Side-chain changes in a minibinder designed against NifU

The target was the nitrogen fixation protein NifU from Carnobacteriaceae.

Target sequence: MGLSKLDQLYRQVILDHSQHPHHYGKLDESTRTIELNNPTCGDVIQLHFLIEDDRITDIRFSGHGCTISKASASMMTDLMVGKTLEEALQLEKQFSLLVQGEEVQDVEELGDAVLLSGVAKFPARIKCATLSWKALEKALAE

Starting minibinder sequence: GEERRAILEELKELVRQIIKLIRNGADIEVIKERINELILIIIIVAPSHEELQEVAKEIMELLEEALSPGTTIKEIEEILEIALNKLEEAKQ

A model of the two together, with the target as the first chain:
């Protein structure tokens, strides 16, 4: 038994998000779509939104990328369903602070995404973690 | 302490598993997927274990090199052997 039980649980949660991503796919009819890439590693994400009354009622992602970018997108889509556009943009700002190693109030509002805070120690992986969140911010800034 | 040693042993075992996949003829996409999973584990455990930060940084740099475009499976195996040695030295 190498890792603590808490570390093993965190590993399991993140690997589940990467191997069995939540909200994976496309929407047949969507309010907005966006594609963003990370030119450094070639990761690509596509987001599809269904937005009604200033609220994200459905969100899906697809594309290809590393384990971290897929897990992050899965965690992000879980978090964003049901959020207003303002709430979603606020959560994106909080996540950006988290992965930069900054203090975040009410960090539990980020759900499973808090488990990615360790990327702050490994700058090469910050772009992987933020790709889906940047795509969301860009799509919602219209 | 004992937690530090346990984590290092787990990281060593994961590296050994990837080397075994290479030697059993796994294709490069399977190998890279497992390396990415190892990177994820390091990201999860390293921040809460200050005594592991230096070796975690060294291992991460090797894993990033292994994932570089154009790196052959033989080169990946060589890099992983170096990582294994560094993990063993740190366990002391």
């Amino acid at each position: 038994m190498g890792l603590s039980k808490l570390d093993q649980l965190y590993r399991q949660v993140i690997l589940d998000h990467s191997q069995h991503p939540h909200h994976y796919g496309k929407l047949d009819e969507s309010t907005r779509t966006i594609e963003l890439n990370n030119p450094t590693c070639g990761d690509v994400i596509q987001l599809h939104f269904l937005i009604e009354d200033d609220r994200i009622t459905d969100i899906r992602f697809s594309g290809h990328g590393c384990t971290i970018s897929k897990a992050s997108a899965s965690m992000m889509t879980d978090l964003m369903v049901g959020k207003t556009l303002e709430e979603a943009l606020q959560l994106e700002k909080q996540f950006s602070l988290l992965v930069q190693g900054e203090e975040v109030q009410d960090v539990e509002e980020l759900g499973d995404a808090v488990l990615l805070s360790g990327v702050a120690k490994f700058p090469a992986r910050i772009k992987c973690a933020t790709l889906s969140w940047k795509a969301l911010e860009k799509a919602l800034a219209e | 302490g004992e937690e530090r040693r346990a984590i290092l042993e787990e990281l060593k075992e994961l590296v050994r598993q990837i080397i075994k996949l290479i030697r059993n003829g796994a294709d490069i996409e399977v190998i890279k997927e497992r390396i990415n999973e190892l990177i994820l584990i390091i990201i999860i455990v390293a921040p809460s274990h200050e005594e592991l930060q230096e070796v975690a940084k060294e291992i991460m740099e090797l894993l990033e090199e292994a994932l570089s475009p154009g790196t052959t499976i033989k080169e990946i195996e060589e890099i992983l052997e170096i990582a294994l040695n560094k993990l063993e030295e740190a366990k002391q």

All structures were predicted, and binding outcomes were computed from their interfaces rather than measured.

1. The first candidate changed binder Leu14 to Tyr and Glu64 to Ser, and performed about as well in silico as the starting design, which remained the running best. In helix 1, either residue at position 14 only grazed target Arg11. In helix 3, serine replaced a salt bridge to target Arg125 with a hydrogen bond, suggesting that a neutral polar partner could suffice.

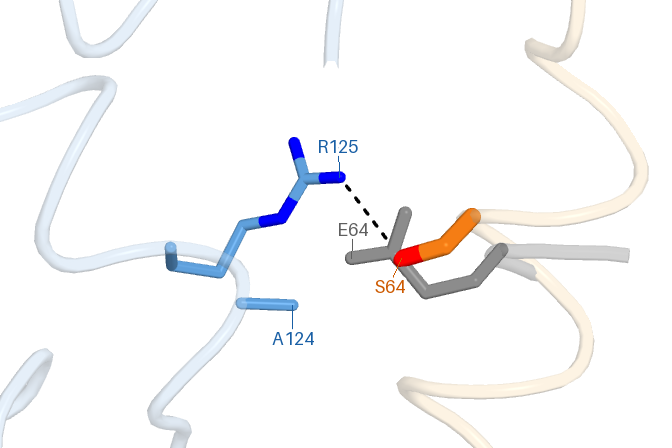
Binder Glu64 to Ser beside target Ala124 and Arg125, with the old side chain in gray, the new one in orange and target residues in blue. These views use one predicted model apiece and draw its polar contacts as dashes; the text counts only contacts that most of the models share.

2. Changing binder Leu40 to Arg and Gln53 to Val had a strongly negative predicted effect. Leu40 in helix 2 had rested against target Ile14, while Gln53 in helix 3 had scarcely reached target Lys121. The candidate could not be placed reliably on the target. A charge in a hydrophobic contact was a plausible cause, although the two changes were not separated.

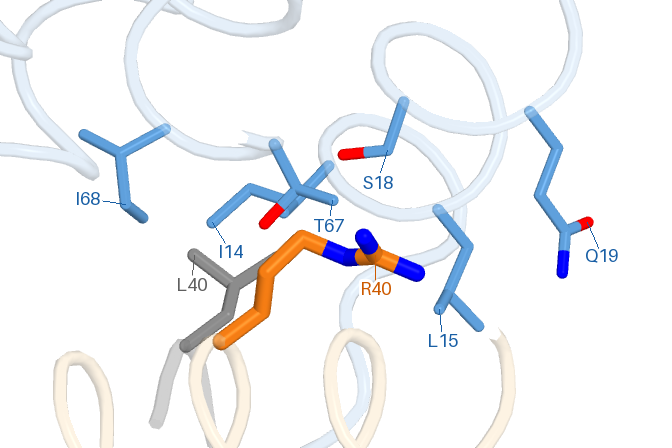
Binder Leu40 to Arg, with target residues including Ile14, Leu15 and Ile68.

3. With binder Met60 to Lys and Glu64 to Trp, the candidate underperformed badly in silico. These helix 3 residues had provided packing against target Phe122 and the salt bridge to target Arg125, respectively. No dependable complex emerged, perhaps because lysine brought charge to a nonpolar contact, or because bulky tryptophan could not stand in for a carboxylate.

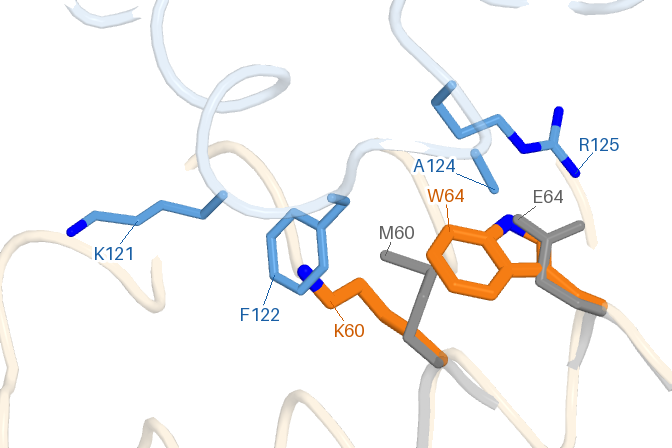
Binder Met60 to Lys and Glu64 to Trp, superimposed on the earlier design's pose beside target Phe122 and Arg125.

4. Binder Ala6 to Glu left predicted performance essentially unchanged and was not kept. Alanine in helix 1 had touched target Gly2, whereas glutamate found no lasting partner; elsewhere, binder Leu40 gained contact with target Ile68. The contact at the target's N-terminus appeared dispensable.

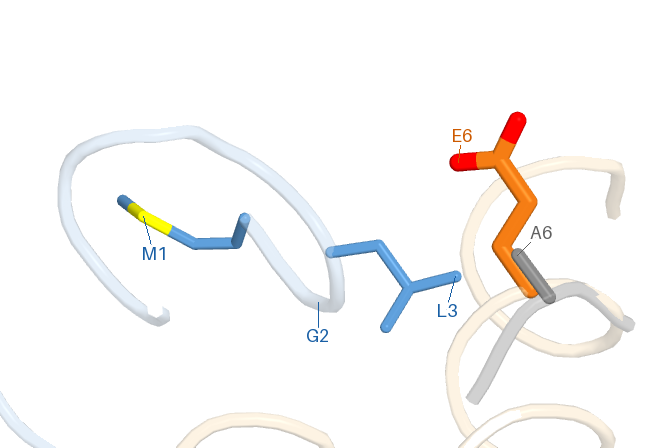
Binder Ala6 to Glu, with target Met1, Gly2 and Leu3.

5. The predicted effect of binder Glu10 to Asp with Ile43 to Ser was strongly negative. Glu10 in helix 1 had lain against target Gly2 and Leu3 and formed a salt bridge with target Arg11. Ile43 in helix 2 had nestled among target Ile68, Gly118, Val119 and Phe122. The new binding arrangement was uncertain, but a small, polar serine would probably have left that hydrophobic patch poorly filled.

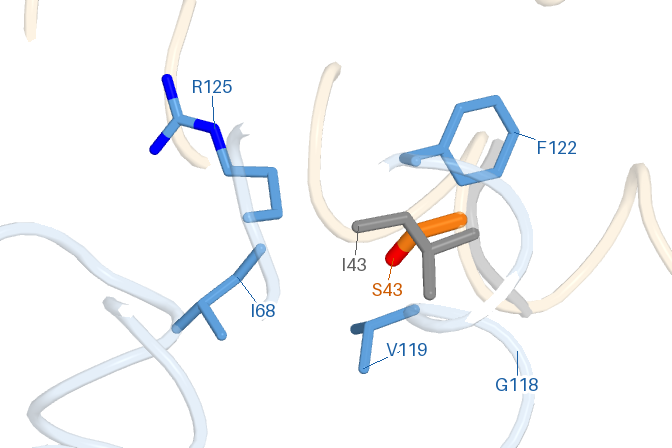
Binder Ile43 to Ser, with target Ile68, Gly118, Val119 and Phe122.

6. A candidate carrying binder Glu33 to Asp and Leu40 to Lys underperformed by a wide margin in silico. Glu33 in helix 2 had only brushed target Thr67, whereas Leu40 had packed against target Ile14. No trustworthy placement was obtained. Together with candidate 2, this suggested that a long, positive side chain was unsuited to position 40.

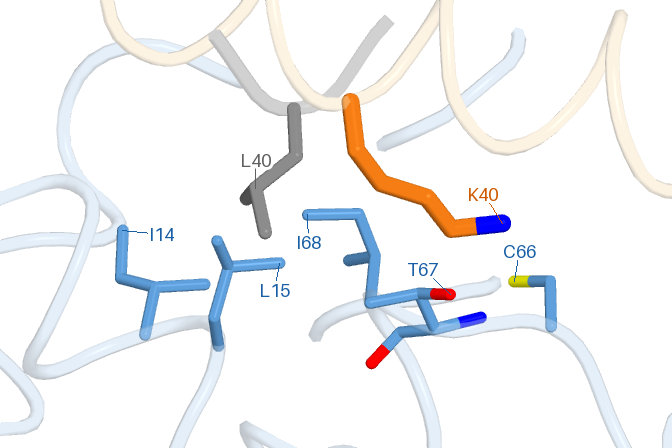
Binder Leu40 to Lys, with target residues including Ile14, Leu15 and Thr67.

7. Binder Ile7 to Leu and Ile44 to Pro together had a negative predicted effect. Ile7 in helix 1 had contacted target Leu3, and Ile44 in helix 2 had lain across target Tyr10, Arg11 and Ile14. The model was too uncertain to show new contacts. Proline was the likelier cause, since it lacks the backbone amide hydrogen used in helical bonding and would also have altered the packing.

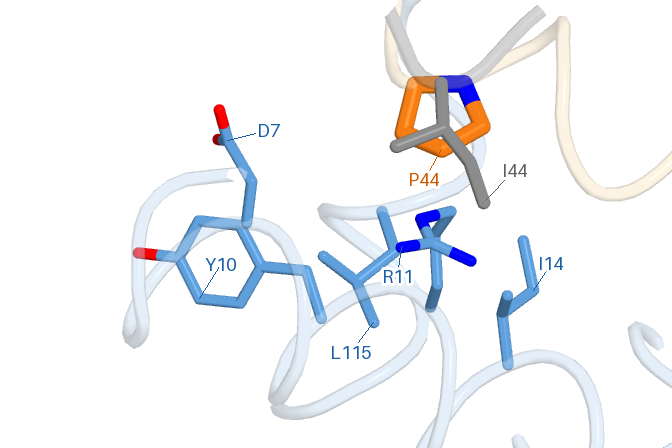
Binder Ile44 to Pro, with target residues including Tyr10, Arg11 and Ile14.

8. With binder Leu14 to Gln alone, the candidate outperformed the starting design in silico and became the running best. Leucine had been marginally in touch with target Arg11, and glutamine made no persistent target contact. Binder Ile41 and Ile44 gained packing against target Leu3 and Asp7, respectively, while binder Ile7 lost target Leu3 and binder Glu37 lost its hydrogen bond to target Gln19. Contacts at position 14 did not explain the gain, which may have reflected a small resettling of helix 2.

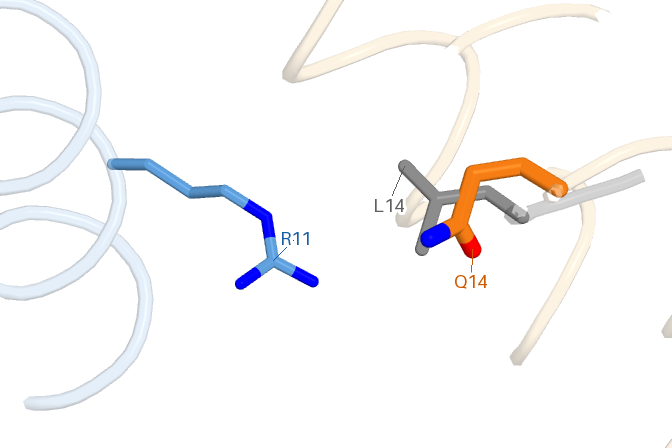
Binder Leu14 to Gln, with target Arg11.

9. Combining binder Leu40 to Tyr with Glu64 to Ile gave a strongly negative predicted effect. In the running best, Leu40 lay against target Arg11, Ile14 and Leu15, while Glu64 touched target Ala124 and paired with target Arg125. The candidate had no convincing docked arrangement. Tyrosine may have been too large for its site, and isoleucine could offer the arginine no polar partner.

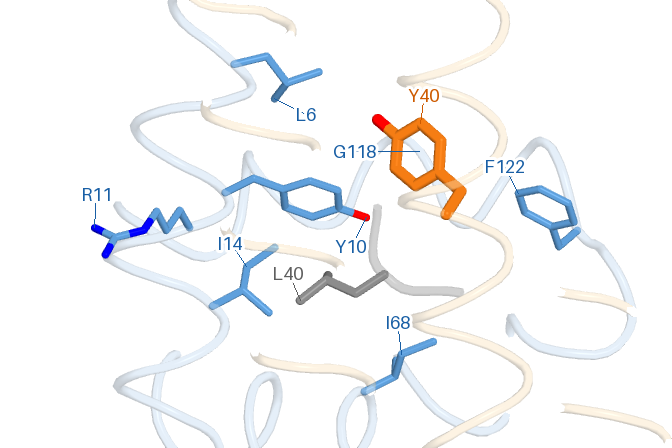
Binder Leu40 to Tyr, with target residues including Tyr10, Arg11 and Ile14.

10. The predicted effect of binder Asn36 to Glu and Gln53 to Leu was positive, and both were carried forward. At position 36 in helix 2, a hydrogen bond to target Arg125 became a salt bridge. Leu53 packed against target Lys121, which glutamine had hardly reached, and binder Lys57 gained contact with target Phe122. Charge pairing, added nonpolar contact or both could have accounted for the gain.

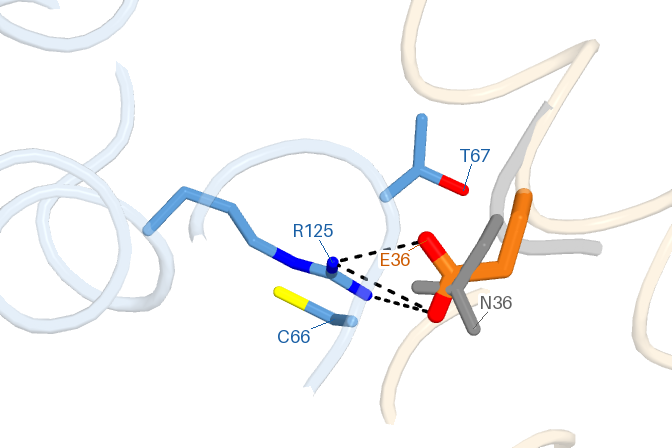
Binder Asn36 to Glu, with target Cys66, Thr67 and Arg125.

11. Binder Ala6 to Gly with Lys57 to Arg was neutral in silico, so the running best stood. Position 6 stayed on the fringe of the target's N-terminus. In helix 3, Arg57 preserved the packing against target Phe122 and added a hydrogen bond to the backbone of target Lys121, without evident net benefit.

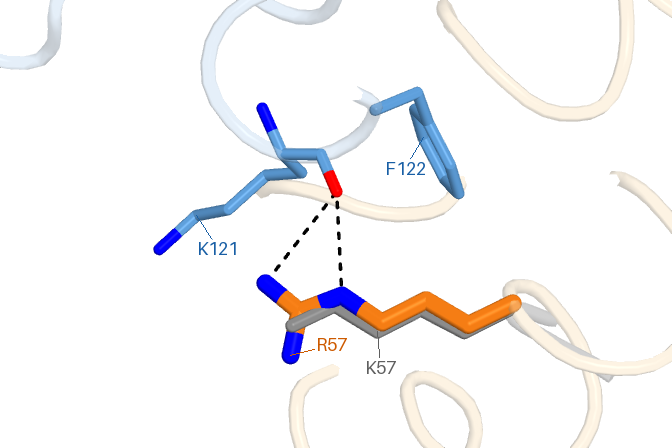
Binder Lys57 to Arg, with target Lys121 and Phe122.

12. The candidate with binder Ile43 to Val and Ser48 to Arg underperformed in silico. Valine kept target Gly118, Val119 and Phe122 but no longer reached Ile68 or Arg125. At the end of helix 2, where serine had lacked a stable partner, Arg48 contacted target Leu6 and Tyr10 and formed a salt bridge with target Asp7. Among other shifts, binder Glu37 lost its salt bridge to target Arg11. Poorer filling at position 43 may have outweighed the new contacts.

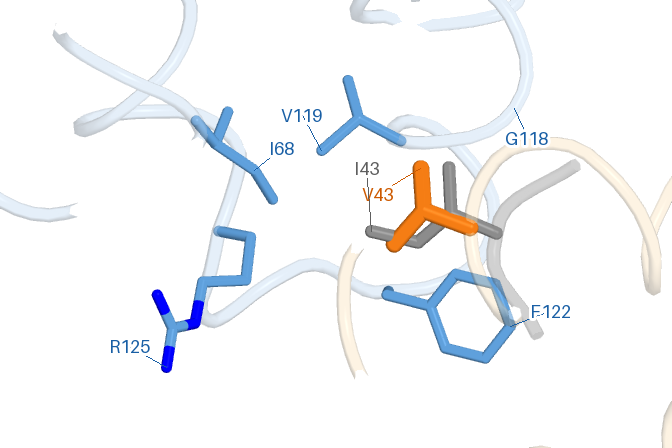
Binder Ile43 to Val, with target Ile68, Val119, Phe122 and Arg125.

13. On its own, binder Met60 to Val had a negative predicted effect. Both residues touched target Phe122, but losses elsewhere included binder Ile39 against target Arg125, binder Leu40 against target Leu15, and the salt bridge from binder Glu37 to target Arg11. Other contacts formed without compensating. The longer, flexible methionine probably fitted the aromatic ring better, and is also more favorable in a helix.

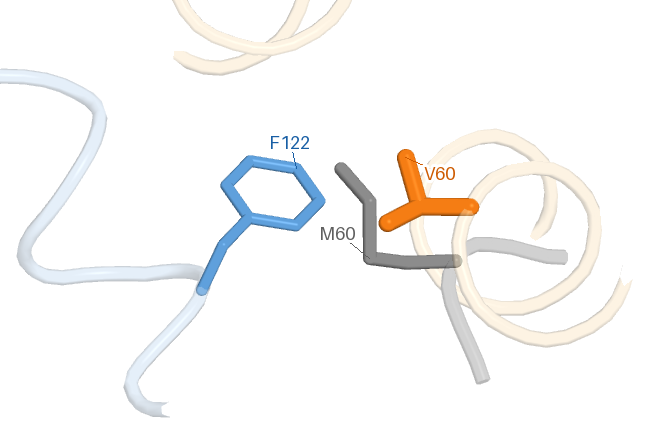
Binder Met60 to Val, with target Phe122.

14. Binder Glu33 to Asp made no appreciable difference in silico and was not retained. Shortening the side chain removed only a glancing contact with target Gln19. Although the background differed, this pointed to Lys40 as the damaging change in candidate 6.

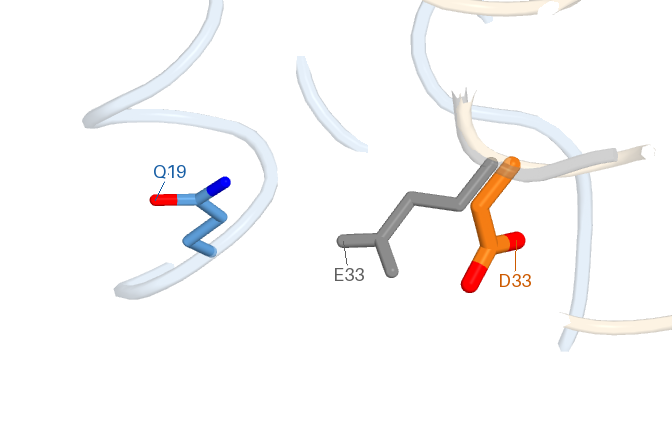
Binder Glu33 to Asp, with target Gln19.

15. Carrying binder Leu40 to Val and His49 to Tyr, the candidate outperformed the running best in silico and replaced it. Valine held on to target Arg11 and Ile14 but gave up Leu15, and binder Glu36 gained packing against target Thr67. Neither residue at loop position 49 engaged the target consistently. A compact hydrophobe at position 40 may have eased the fit, but neither change could be credited alone.

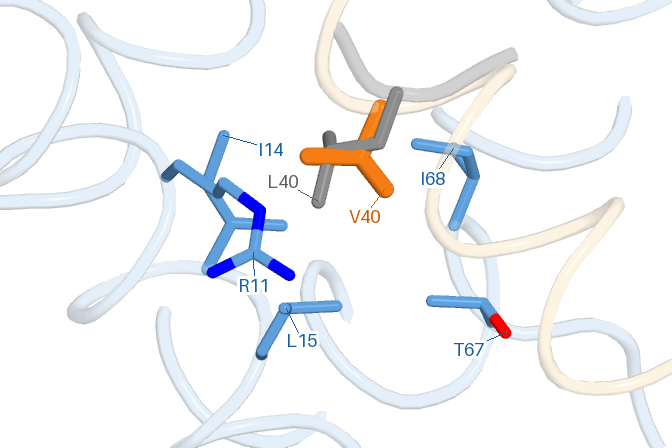
Binder Leu40 to Val, with target Arg11, Ile14, Leu15 and Thr67.

16. For binder Ile39 to Tyr and Pro47 to Thr, both in helix 2, the predicted effect was negative. Tyrosine kept the packing against target Arg125 and added a hydrogen bond, while threonine only skimmed target Gly118, where proline had rested. Despite some new contacts elsewhere, binder Glu36 and Glu37 lost their salt bridges to target Arg125 and Arg11. Those losses or the looser fit at position 47 could have explained the decline.

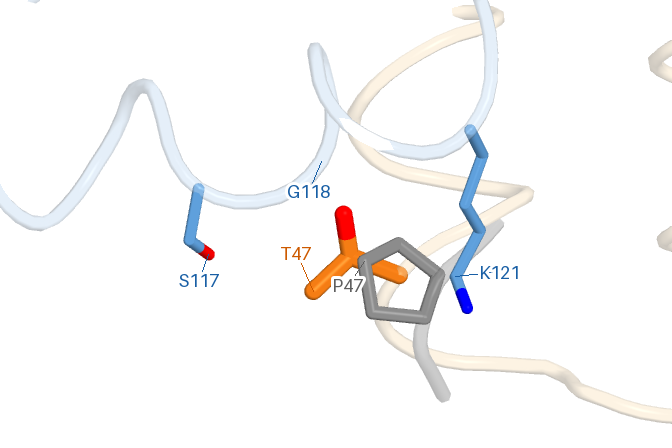
Binder Pro47 to Thr, with target Ser117, Gly118 and Lys121.

17. Binder Glu10 to Asp with Ser48 to Arg roughly matched the running best in silico, and neither was adopted. Aspartate maintained the contact with target Leu3, and Arg48 again paired with target Asp7 where serine had been unengaged. Tolerance of this pair suggested that the changes to binder Ile43 had driven the losses in candidates 5 and 12.

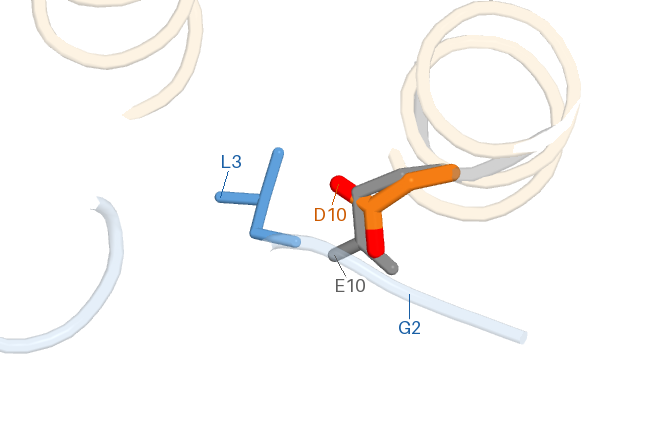
Binder Glu10 to Asp, with target Gly2 and Leu3.

Candidate 15 was the best design overall, combining Leu14 to Gln, Asn36 to Glu, Leu40 to Val, His49 to Tyr and Gln53 to Leu. It far outperformed the starting design in silico, and its interface was predicted with confidence.

Final minibinder sequence: GEERRAILEELKEQVRQIIKLIRNGADIEVIKERIEELIVIIIIVAPSYEELLEVAKEIMELLEEALSPGTTIKEIEEILEIALNKLEEAKQ

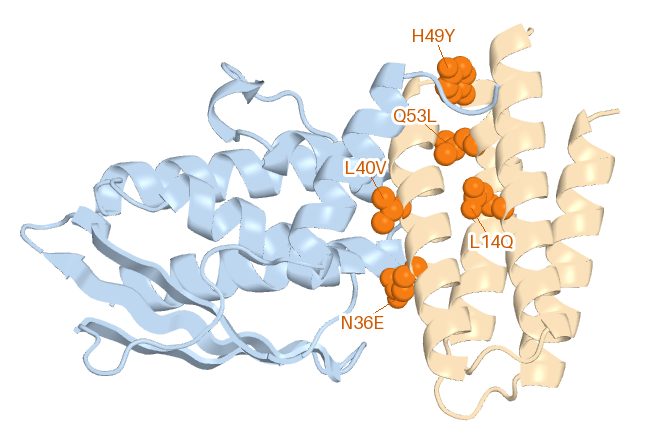
The final complex, with the target in pale blue, the binder in pale orange and side chains that differ from the start as orange spheres.

Taken together, the predictions favored a binder with a hydrophobic helix 2 of closely matched shape. Binder Ile43 filled the patch formed by target Ile68, Gly118, Val119 and Phe122, while binder Val40 and Ile44 covered target Arg11 and Ile14. Binder Ile39 and Pro47 met target Arg125 and Gly118. From helix 3, a long Met60 lay against target Phe122 and a nonpolar Leu53 against target Lys121. Acidic residues bordered this core, with binder Glu36 and Glu64 facing target Arg125 and binder Glu37 facing target Arg11, although serine was tolerated at position 64. Glutamine was preferred at position 14, apparently for indirect reasons.

The predictions disfavored valine at binder position 60. On the less direct evidence of paired changes, they also argued against smaller residues at 43, positive or aromatic residues at 40, proline at 44, and the combinations of Lys60 with Trp64 and Tyr39 with Thr47. Binder positions 6, 10 and 33 appeared more forgiving, and extra polar contacts from 48 or 57 brought no clear gain in predicted binding.